The target is a thioesterase with this sequence: MSKQELVFEDYLFVFETVMCVRHTEIDLGQHVTIESLTALLSEARLRFLHAKGIKGINSDNQGLIIDTLQLVILSRIRVCEELLFEVGVEPIYDNGGSIVIKITRMHTGEVVAKARQHFRNYDFNLNKVIKHDNTTKEALYPHLFRL

The starting design is a 94-residue minibinder: SKSAEYFEAAKISEKNQKKLAKAVAKGSGFEDIFKEILRKAAAKLGLKLSEKLVNSLAKEAKKMAKEMESAEEFSDAMDNHVLFGLSVAARQNQ

Structure prediction before any mutation:
Amino acid sequence: MSKQELVFEDYLFVFETVMCVRHTEIDLGQHVTIESLTALLSEARLRFLHAKGIKGINSDNQGLIIDTLQLVILSRIRVCEELLFEVGVEPIYDNGGSIVIKITRMHTGEVVAKARQHFRNYDFNLNKVIKHDNTTKEALYPHLFRL
Amino acid sequence: SKSAEYFEAAKISEKNQKKLAKAVAKGSGFEDIFKEILRKAAAKLGLKLSEKLVNSLAKEAKKMAKEMESAEEFSDAMDNHVLFGLSVAARQNQ
């Protein structure tokens, strides 16, 4: 896959959430900033993980941390636009994986941005990357998602 | 549980794992071997696979296989790709 383009198969996306661009999320030109878009991506990812029972750092002090963001902006996003965030996960490996997000203008269907956020399973007591257990795999895989 | 069926169906035999590893080293045949493994796993669960899913996932599995540094990482990644494919198929069959 080209570093200049993100191409995602439709079957990756299993979760949707809608967010509107707020006035605090734009520049003086009335368009969303890259910083604000990154924050919206994090919110969409957290909603997805929460829906799957992955609610931040667990009682064993383990959680999923993001170490890489790839973001392609295909169209400028204006204040008060309603955006559909489609979220999914690519096939995982033993200690990590990638959350993928496609952002669509709700009323037109135009894809305005795509992102990949690479995560690792991390133990904050040991300060190291750890392997996923089956509970985490079950939570992340498409068939095992509720709805 | 239903999840346990999927984990078990996705587990690739040692024989087939060796076939996959050899195909990566040879530079040919990986996708056909992976597709057959995925199809047999789906059949165990009564799942129908689209050709688009099978073709796409075989290519992604091949890319991941080339990045694995140990036999354990390789085997786990291949099992996880089969499991992912079964999970997608189950959702599409609903």
């Amino acid at each position: 896959m080209s570093k200049q383009e993100l191409v995602f198969e439709d079957y990756l996306f299993v979760f949707e959430t809608v967010m509107c661009v707020r006035h605090t999320e734009i520049d003086l030109g009335q368009h969303v900033t890259i910083e604000s878009l990154t924050a919206l991506l994090s919110e969409a990812r957290l909603r997805f993980l929460h829906a799957k029972g992955i609610k931040g750092i667990n009682s064993d002090n383990q959680g999923l941390i993001i170490d890489t963001l790839q973001l392609v902006i295909l169209s400028r996003i204006r204040v008060c636009e309603e955006l559909l965030f489609e979220v999914g996960v690519e096939p995982i490996y033993d200690n990590g994986g990638s959350i993928v997000i496609k952002i669509t203008r709700m009323h037109t269907g135009e894809v305005v941005a795509k992102a990949r956020q690479h995560f690792r399973n991390y133990d904050f007591n040991l300060n190291k990357v750890i392997k996923h257990d089956n509970t985490t795999k079950e939570a992340l895989y498409p068939h095992l998602f509720r709805l | 549980s239903k999840s346990a069926e999927y984990f078990e169906a996705a587990k690739i035999s040692e024989k087939n794992q060796k076939k996959l590893a050899k195909a990566v080293a040879k530079g040919s045949g990986f996708e056909d071997i992976f597709k057959e493994i995925l199809r047999k796993a789906a059949a165990k669960l009564g799942l129908k696979l689209s050709e688009k899913l099978v073709n796409s996932l075989a290519k992604e599995a091949k890319k991941m296989a080339k990045e694995m540094e140990s036999a354990e990482e390789f085997s786990d990644a291949m099992d996880n790709h089969v499991l992912f494919g079964l999970s997608v198929a189950a959702r599409q069959n609903q």

All structures and binding effects here are computed rather than measured, so they could be mistaken.

## Around target Asp94

The first candidate changes binder Glu73 to Leu, Asp76 to Leu and Asn80 to Ala, all in helix 5. Both acids sit near the target's like-charged Asp94, while Asn80 touches target Ile92 and hydrogen-bonds to Lys137 and Tyr141.

Against the starting design, the computed outcome is strongly negative for binding. No reliable pose emerges. Losing Asn80's hydrogen bonds may outweigh any relief from charge repulsion, though the changes aren't separated.

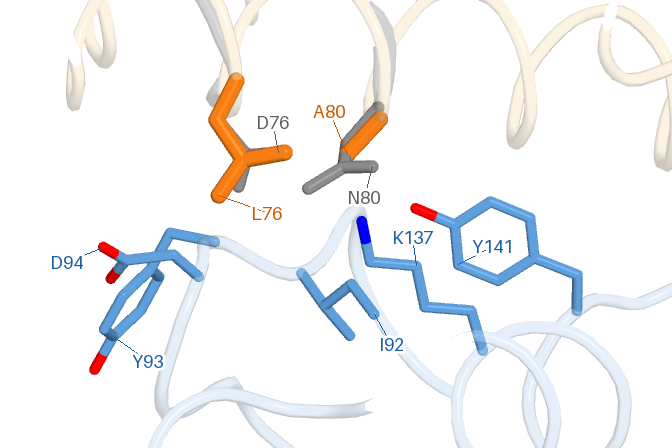
Asp76 to Leu and Asn80 to Ala, overlaid on the earlier pose near target Asp94, Lys137 and Tyr141, with old side chains gray, new ones orange and target residues blue. Here and below, any dashes link polar atoms that lie close in one sampled model; the discussion ignores those that don't recur across predictions.

## Helices 1 and 5

Next come Ser3 to Ile, Phe7 to Ala and Arg91 to Asn. In helix 1, Ser3 hydrogen-bonds to target Glu138, and Phe7 lies against Asn134, Lys137 and Glu138. Arg91, in helix 5, touches target Val14.

The predicted binding verdict: worsened. The pose is uncertain, and any of the three changes could be responsible.

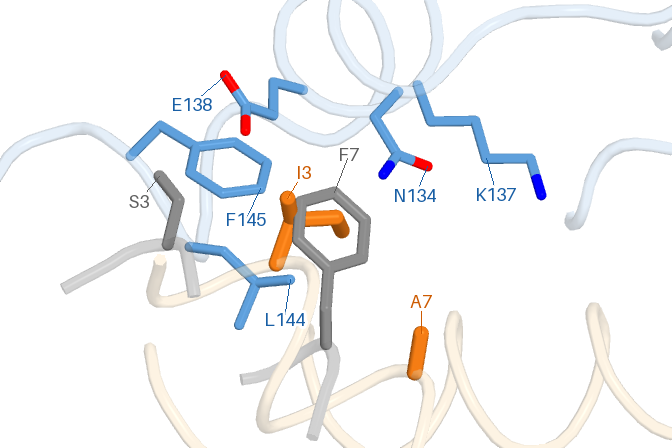
Ser3 to Ile and Phe7 to Ala near target Asn134, Lys137 and Glu138.

## Threonine at 7

This candidate changes only Phe7 to Thr, replacing the ring that rests on the target helix bearing Asn134, Lys137 and Glu138.

Taken alone, Thr7 is predicted to bind far less tightly than the best design so far, still the starting one. No dependable pose results. A short, polar side chain probably cannot cover that helix as a broad ring does.

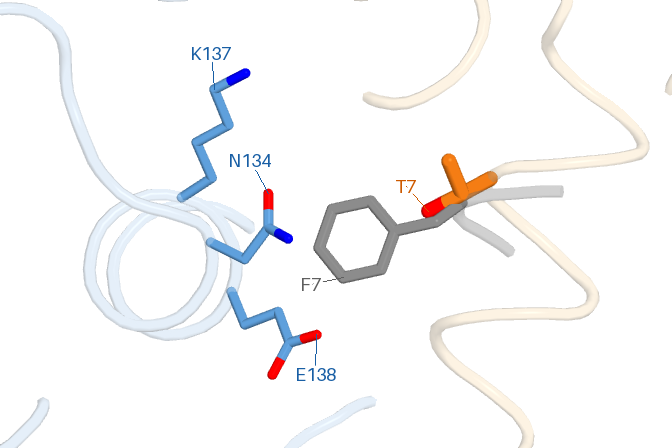
Phe7 to Thr beside target Asn134, Lys137 and Glu138.

## Along helix 5

Here Glu72 goes to Asn, Asp76 to Leu and Phe84 to Trp. Glu72 forms a salt bridge with target Lys131, and Asp76 touches target Asp94. Phe84 nestles among the target's Tyr11, Leu12, Pro91, Tyr141 and Pro142.

If these changes are applied, predicted binding drops sharply. The binder has no settled placement. Tryptophan may crowd the pocket, but the loss of either acid could also matter.

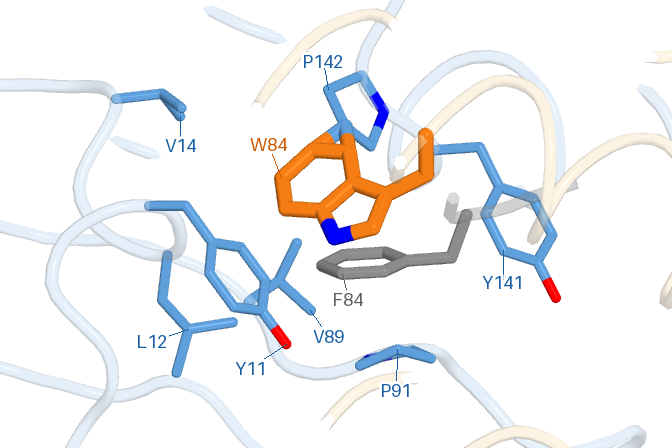
Phe84 to Trp among target Tyr11, Leu12, Pro91, Tyr141 and Pro142.

## Valine at 87

Ser87 to Val alters a small helix 5 residue that touches target Pro142.

Carrying Val87, the binder is impaired in predicted binding relative to the best design so far. With no trustworthy pose, contacts can't explain why. Valine branches close to the backbone, which may sit awkwardly in a helix without adding much reach.

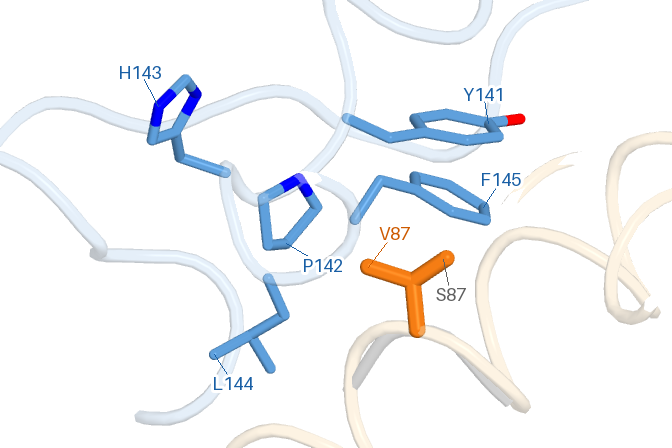
Ser87 to Val near target Tyr141, Pro142 and Leu144.

## Methionine at 84

Phe84 to Met puts a flexible chain in place of the ring held between the target's Tyr11, Leu12, Pro91, Tyr141 and Pro142.

Think of this as a predicted downgrade to binding. Met84 keeps only Pro91 and Tyr141, although binder Asn80 gains a hydrogen bond to target Ile92's backbone. The slimmer side chain apparently leaves part of the pocket unfilled.

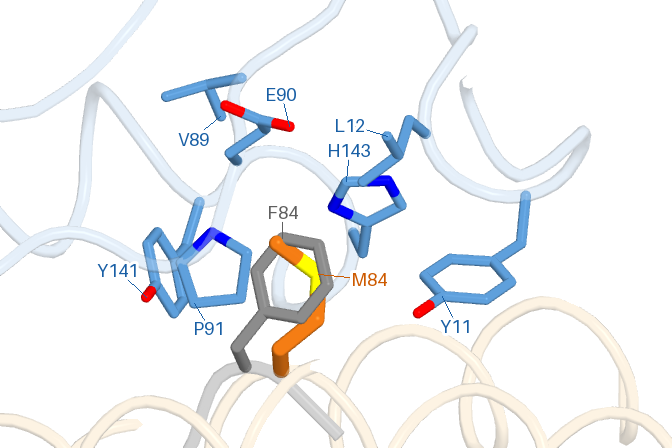
Phe84 to Met near target Tyr11, Leu12, Pro91 and Tyr141.

## Helix 1 and a loop

This candidate combines Ser3 to Asp, Phe7 to Pro and Ser28 to Lys. Ser3 and Phe7 both touch target Glu138, while Ser28, in a loop, has no lasting target contact.

Computed against the best design so far, the outcome is heavily negative for binding, with no clear pose. Asp3 could repel Glu138, and proline both removes the ring and tends to disrupt helices.

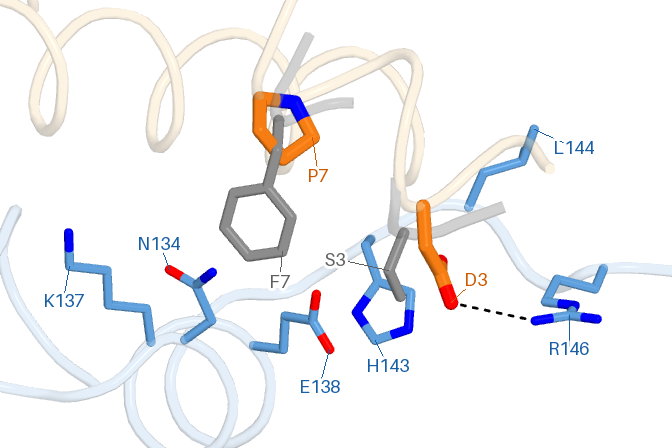
Phe7 to Pro and Ser3 to Asp near target Asn134, Lys137 and Glu138.

## Three target tyrosines

Leu53 to Ser and Met64 to Gln in helix 4 accompany Leu83 to Gln in helix 5. The old side chains lean on target Tyr11, Tyr93 and Tyr141, respectively.

The modelled verdict on binding: worsened. Ser53 and Gln83 keep their partners, and binder Leu57 reaches Tyr11, but Gln64 only grazes Tyr93. Binder Phe7 loses target Glu138, and Asn80 loses its backbone hydrogen bond with Tyr141. These aromatic surfaces probably prefer nonpolar neighbours.

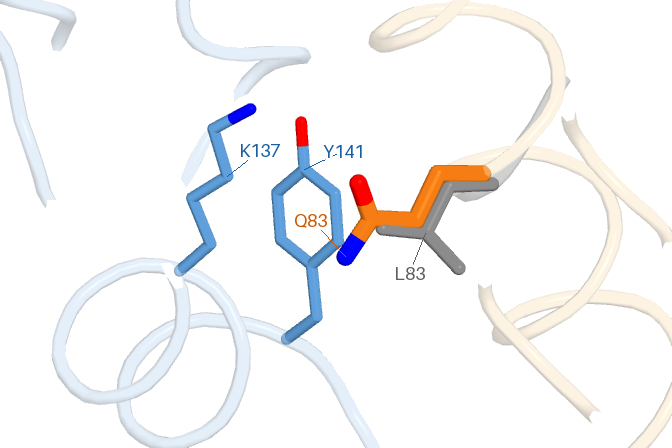
Leu83 to Gln beside target Lys137 and Tyr141.

## Leucine at 84

Phe84 to Leu offers a branched hydrocarbon to the pocket lined by target Tyr11, Leu12, Pro91, Tyr141 and Pro142.

On its own, Leu84 is expected to bind much less tightly than the best design so far. No convincing pose appears. Together with methionine, this suggests the pocket needs phenylalanine's size and flat shape as well as its greasiness.

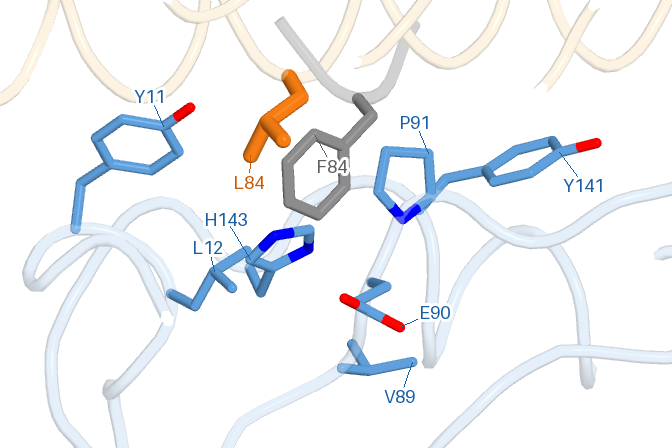
Phe84 to Leu near target Tyr11, Leu12, Pro91 and Tyr141.

## Positions 60, 67 and 87

Now Glu60 goes to Ser, Glu67 to Lys and Ser87 to Tyr. Neither glutamate, both in helix 4, holds a consistent target contact, while Ser87 touches target Pro142.

With these changes applied, predicted binding goes up, and all three carry forward in the new best design so far. Tyr87 rests against target Tyr141, Ser60 brushes target Pro91, and Lys67 finds no regular partner. Ring-to-ring contact may help, as may removing negative charge near an acidic target.

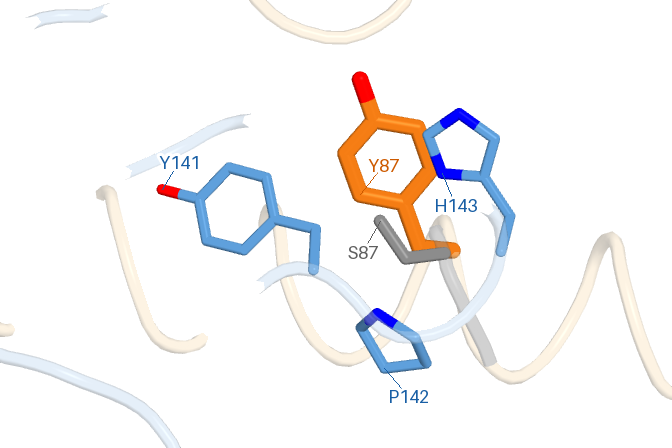
Ser87 to Tyr beside target Tyr141, Pro142 and His143.

## Glycine at 83

Leu83 to Gly removes the side chain that lies against target Tyr141.

Carrying Gly83, the binder is severely impaired in predicted binding relative to the best design so far. It hardly reaches Tyr141. The likely costs are lost hydrophobic contact and a floppier helix.

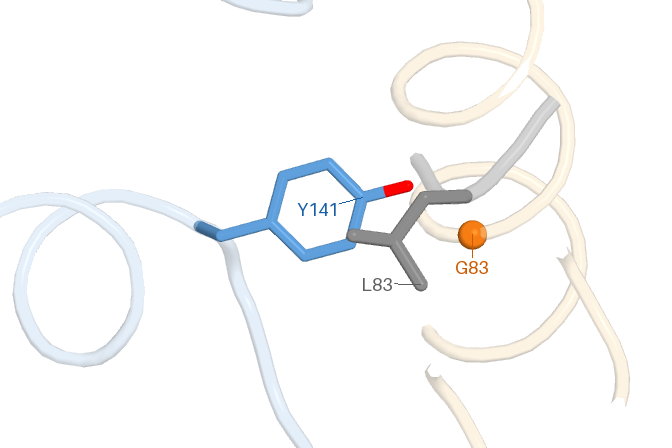
Leu83 to Gly next to target Tyr141.

## Positions 7, 80 and 94

The changes are Phe7 to Tyr, Asn80 to His and, at the binder's tail, Gln94 to Leu. In the current model, Phe7 touches target Glu138, Asn80 hydrogen-bonds to target Ile92's backbone, and Gln94 skims target Arg146.

Consider this set a downgrade to computed binding. Tyr7 only grazes Glu138, while His80 trades Ile92 for target Lys137 and a hydrogen bond to Tyr141. Binder Leu94 and Arg91 reach target Leu144, but Asp76 loses its salt bridge with Lys137. The new contacts seemingly don't repay the lost ones.

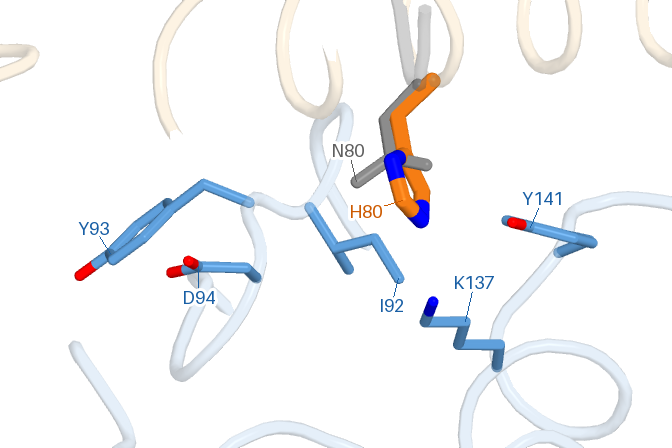
Asn80 to His among target Ile92, Lys137 and Tyr141.

## Positions 64, 73 and 91

This candidate takes Met64 to Ala, Glu73 to Met and Arg91 to His. Met64 touches target Tyr93, and Glu73 sits near target Asp94. Arg91 meets target Val14 and the like-charged Arg146.

Against the best design so far, the computed outcome is strongly negative for binding. Ala64 loses Tyr93, Met73 scarcely meets Asp94, and His91 just brushes target Pro142 and His143. Binder Asp76 switches its salt bridge from Lys137 to Lys131, and Asn80 loses its side-on contact with Ile92. Lost packing probably outweighs removing the like-charge pairings.

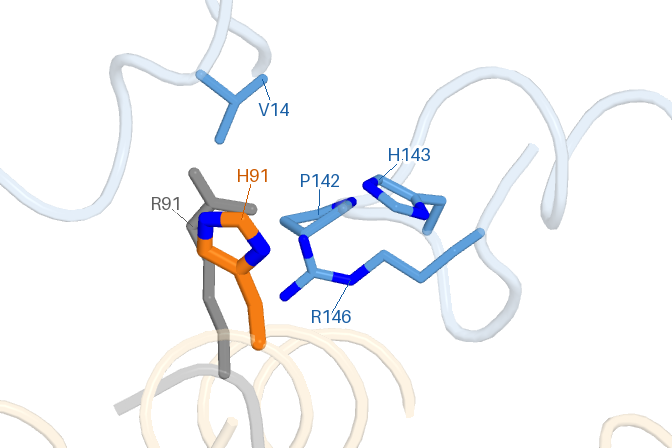
Arg91 to His near target Val14, Pro142, His143 and Arg146.

## Phenylalanine at 87

Tyr87 to Phe removes only the hydroxyl from the ring resting on target Tyr141.

The predicted binding verdict: improved, so Phe87 carries forward. It keeps Tyr141 and adds target Pro142 and Leu144. Binder Ala90 also reaches Leu144, and Asn80 settles against target Lys137. Without a polar tip to accommodate, the ring plausibly sits more snugly on this nonpolar loop.

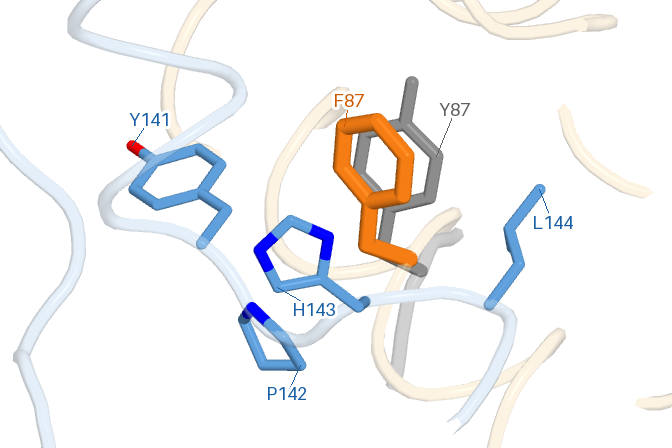
Tyr87 to Phe against target Tyr141, Pro142 and Leu144.

## Serine at 80

Asn80 to Ser shortens a residue that touches target Ile92 and hydrogen-bonds with Lys137 and, through a backbone contact, Tyr141.

Taken alone, Ser80 is predicted to bind less tightly than the best design so far. It keeps only a hydrogen bond to Tyr141, and binder Asp76 loses its bond to target Asp94's backbone. Serine seems too short to bridge the site.

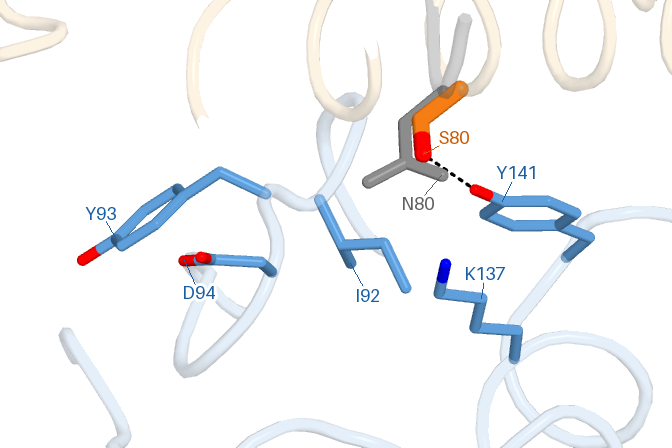
Asn80 to Ser near target Ile92, Lys137 and Tyr141.

## What this target wants

The best design overall carries Glu60 to Ser, Glu67 to Lys and Ser87 to Phe. It has a confidently modelled interface and is predicted to bind far better than the start.

Its sequence is: SKSAEYFEAAKISEKNQKKLAKAVAKGSGFEDIFKEILRKAAAKLGLKLSEKLVNSLAKSAKKMAKKMESAEEFSDAMDNHVLFGLFVAARQNQ

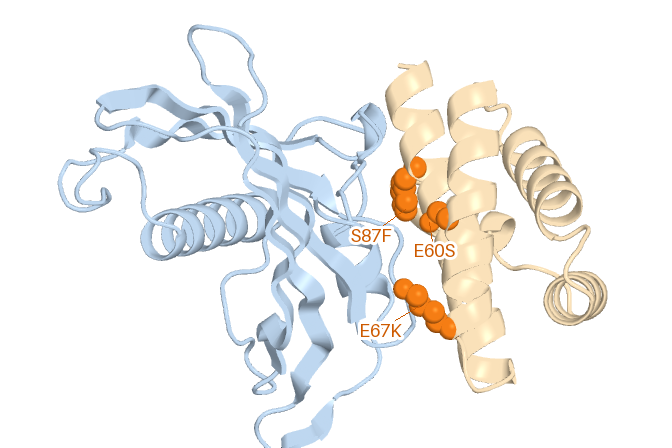
The final complex, with the target pale blue, the binder pale orange and side chains that differ from the start as orange spheres.

The predictions favor phenylalanine at three binder positions: 84 in the pocket between target Tyr11 and Tyr141, 87 on the Tyr141–Leu144 loop, and 7 against the helix bearing Glu138. They also favor leucine at 83, beside Tyr141, and asparagine at 80, bridging Ile92, Lys137 and Tyr141. Evidence for nonpolar Leu53 and Met64, the charged Glu72, Asp76 and Arg91, and the new Ser60 and Lys67 comes only from combined changes.

By these predictions, avoid replacing the rings at 7 and 84 with non-aromatic side chains, shrinking 80 or 83, or putting valine at 87. Be wary, too, of making the acids near target Asp94 greasy: every candidate that does so, always alongside other changes, is predicted to bind far worse.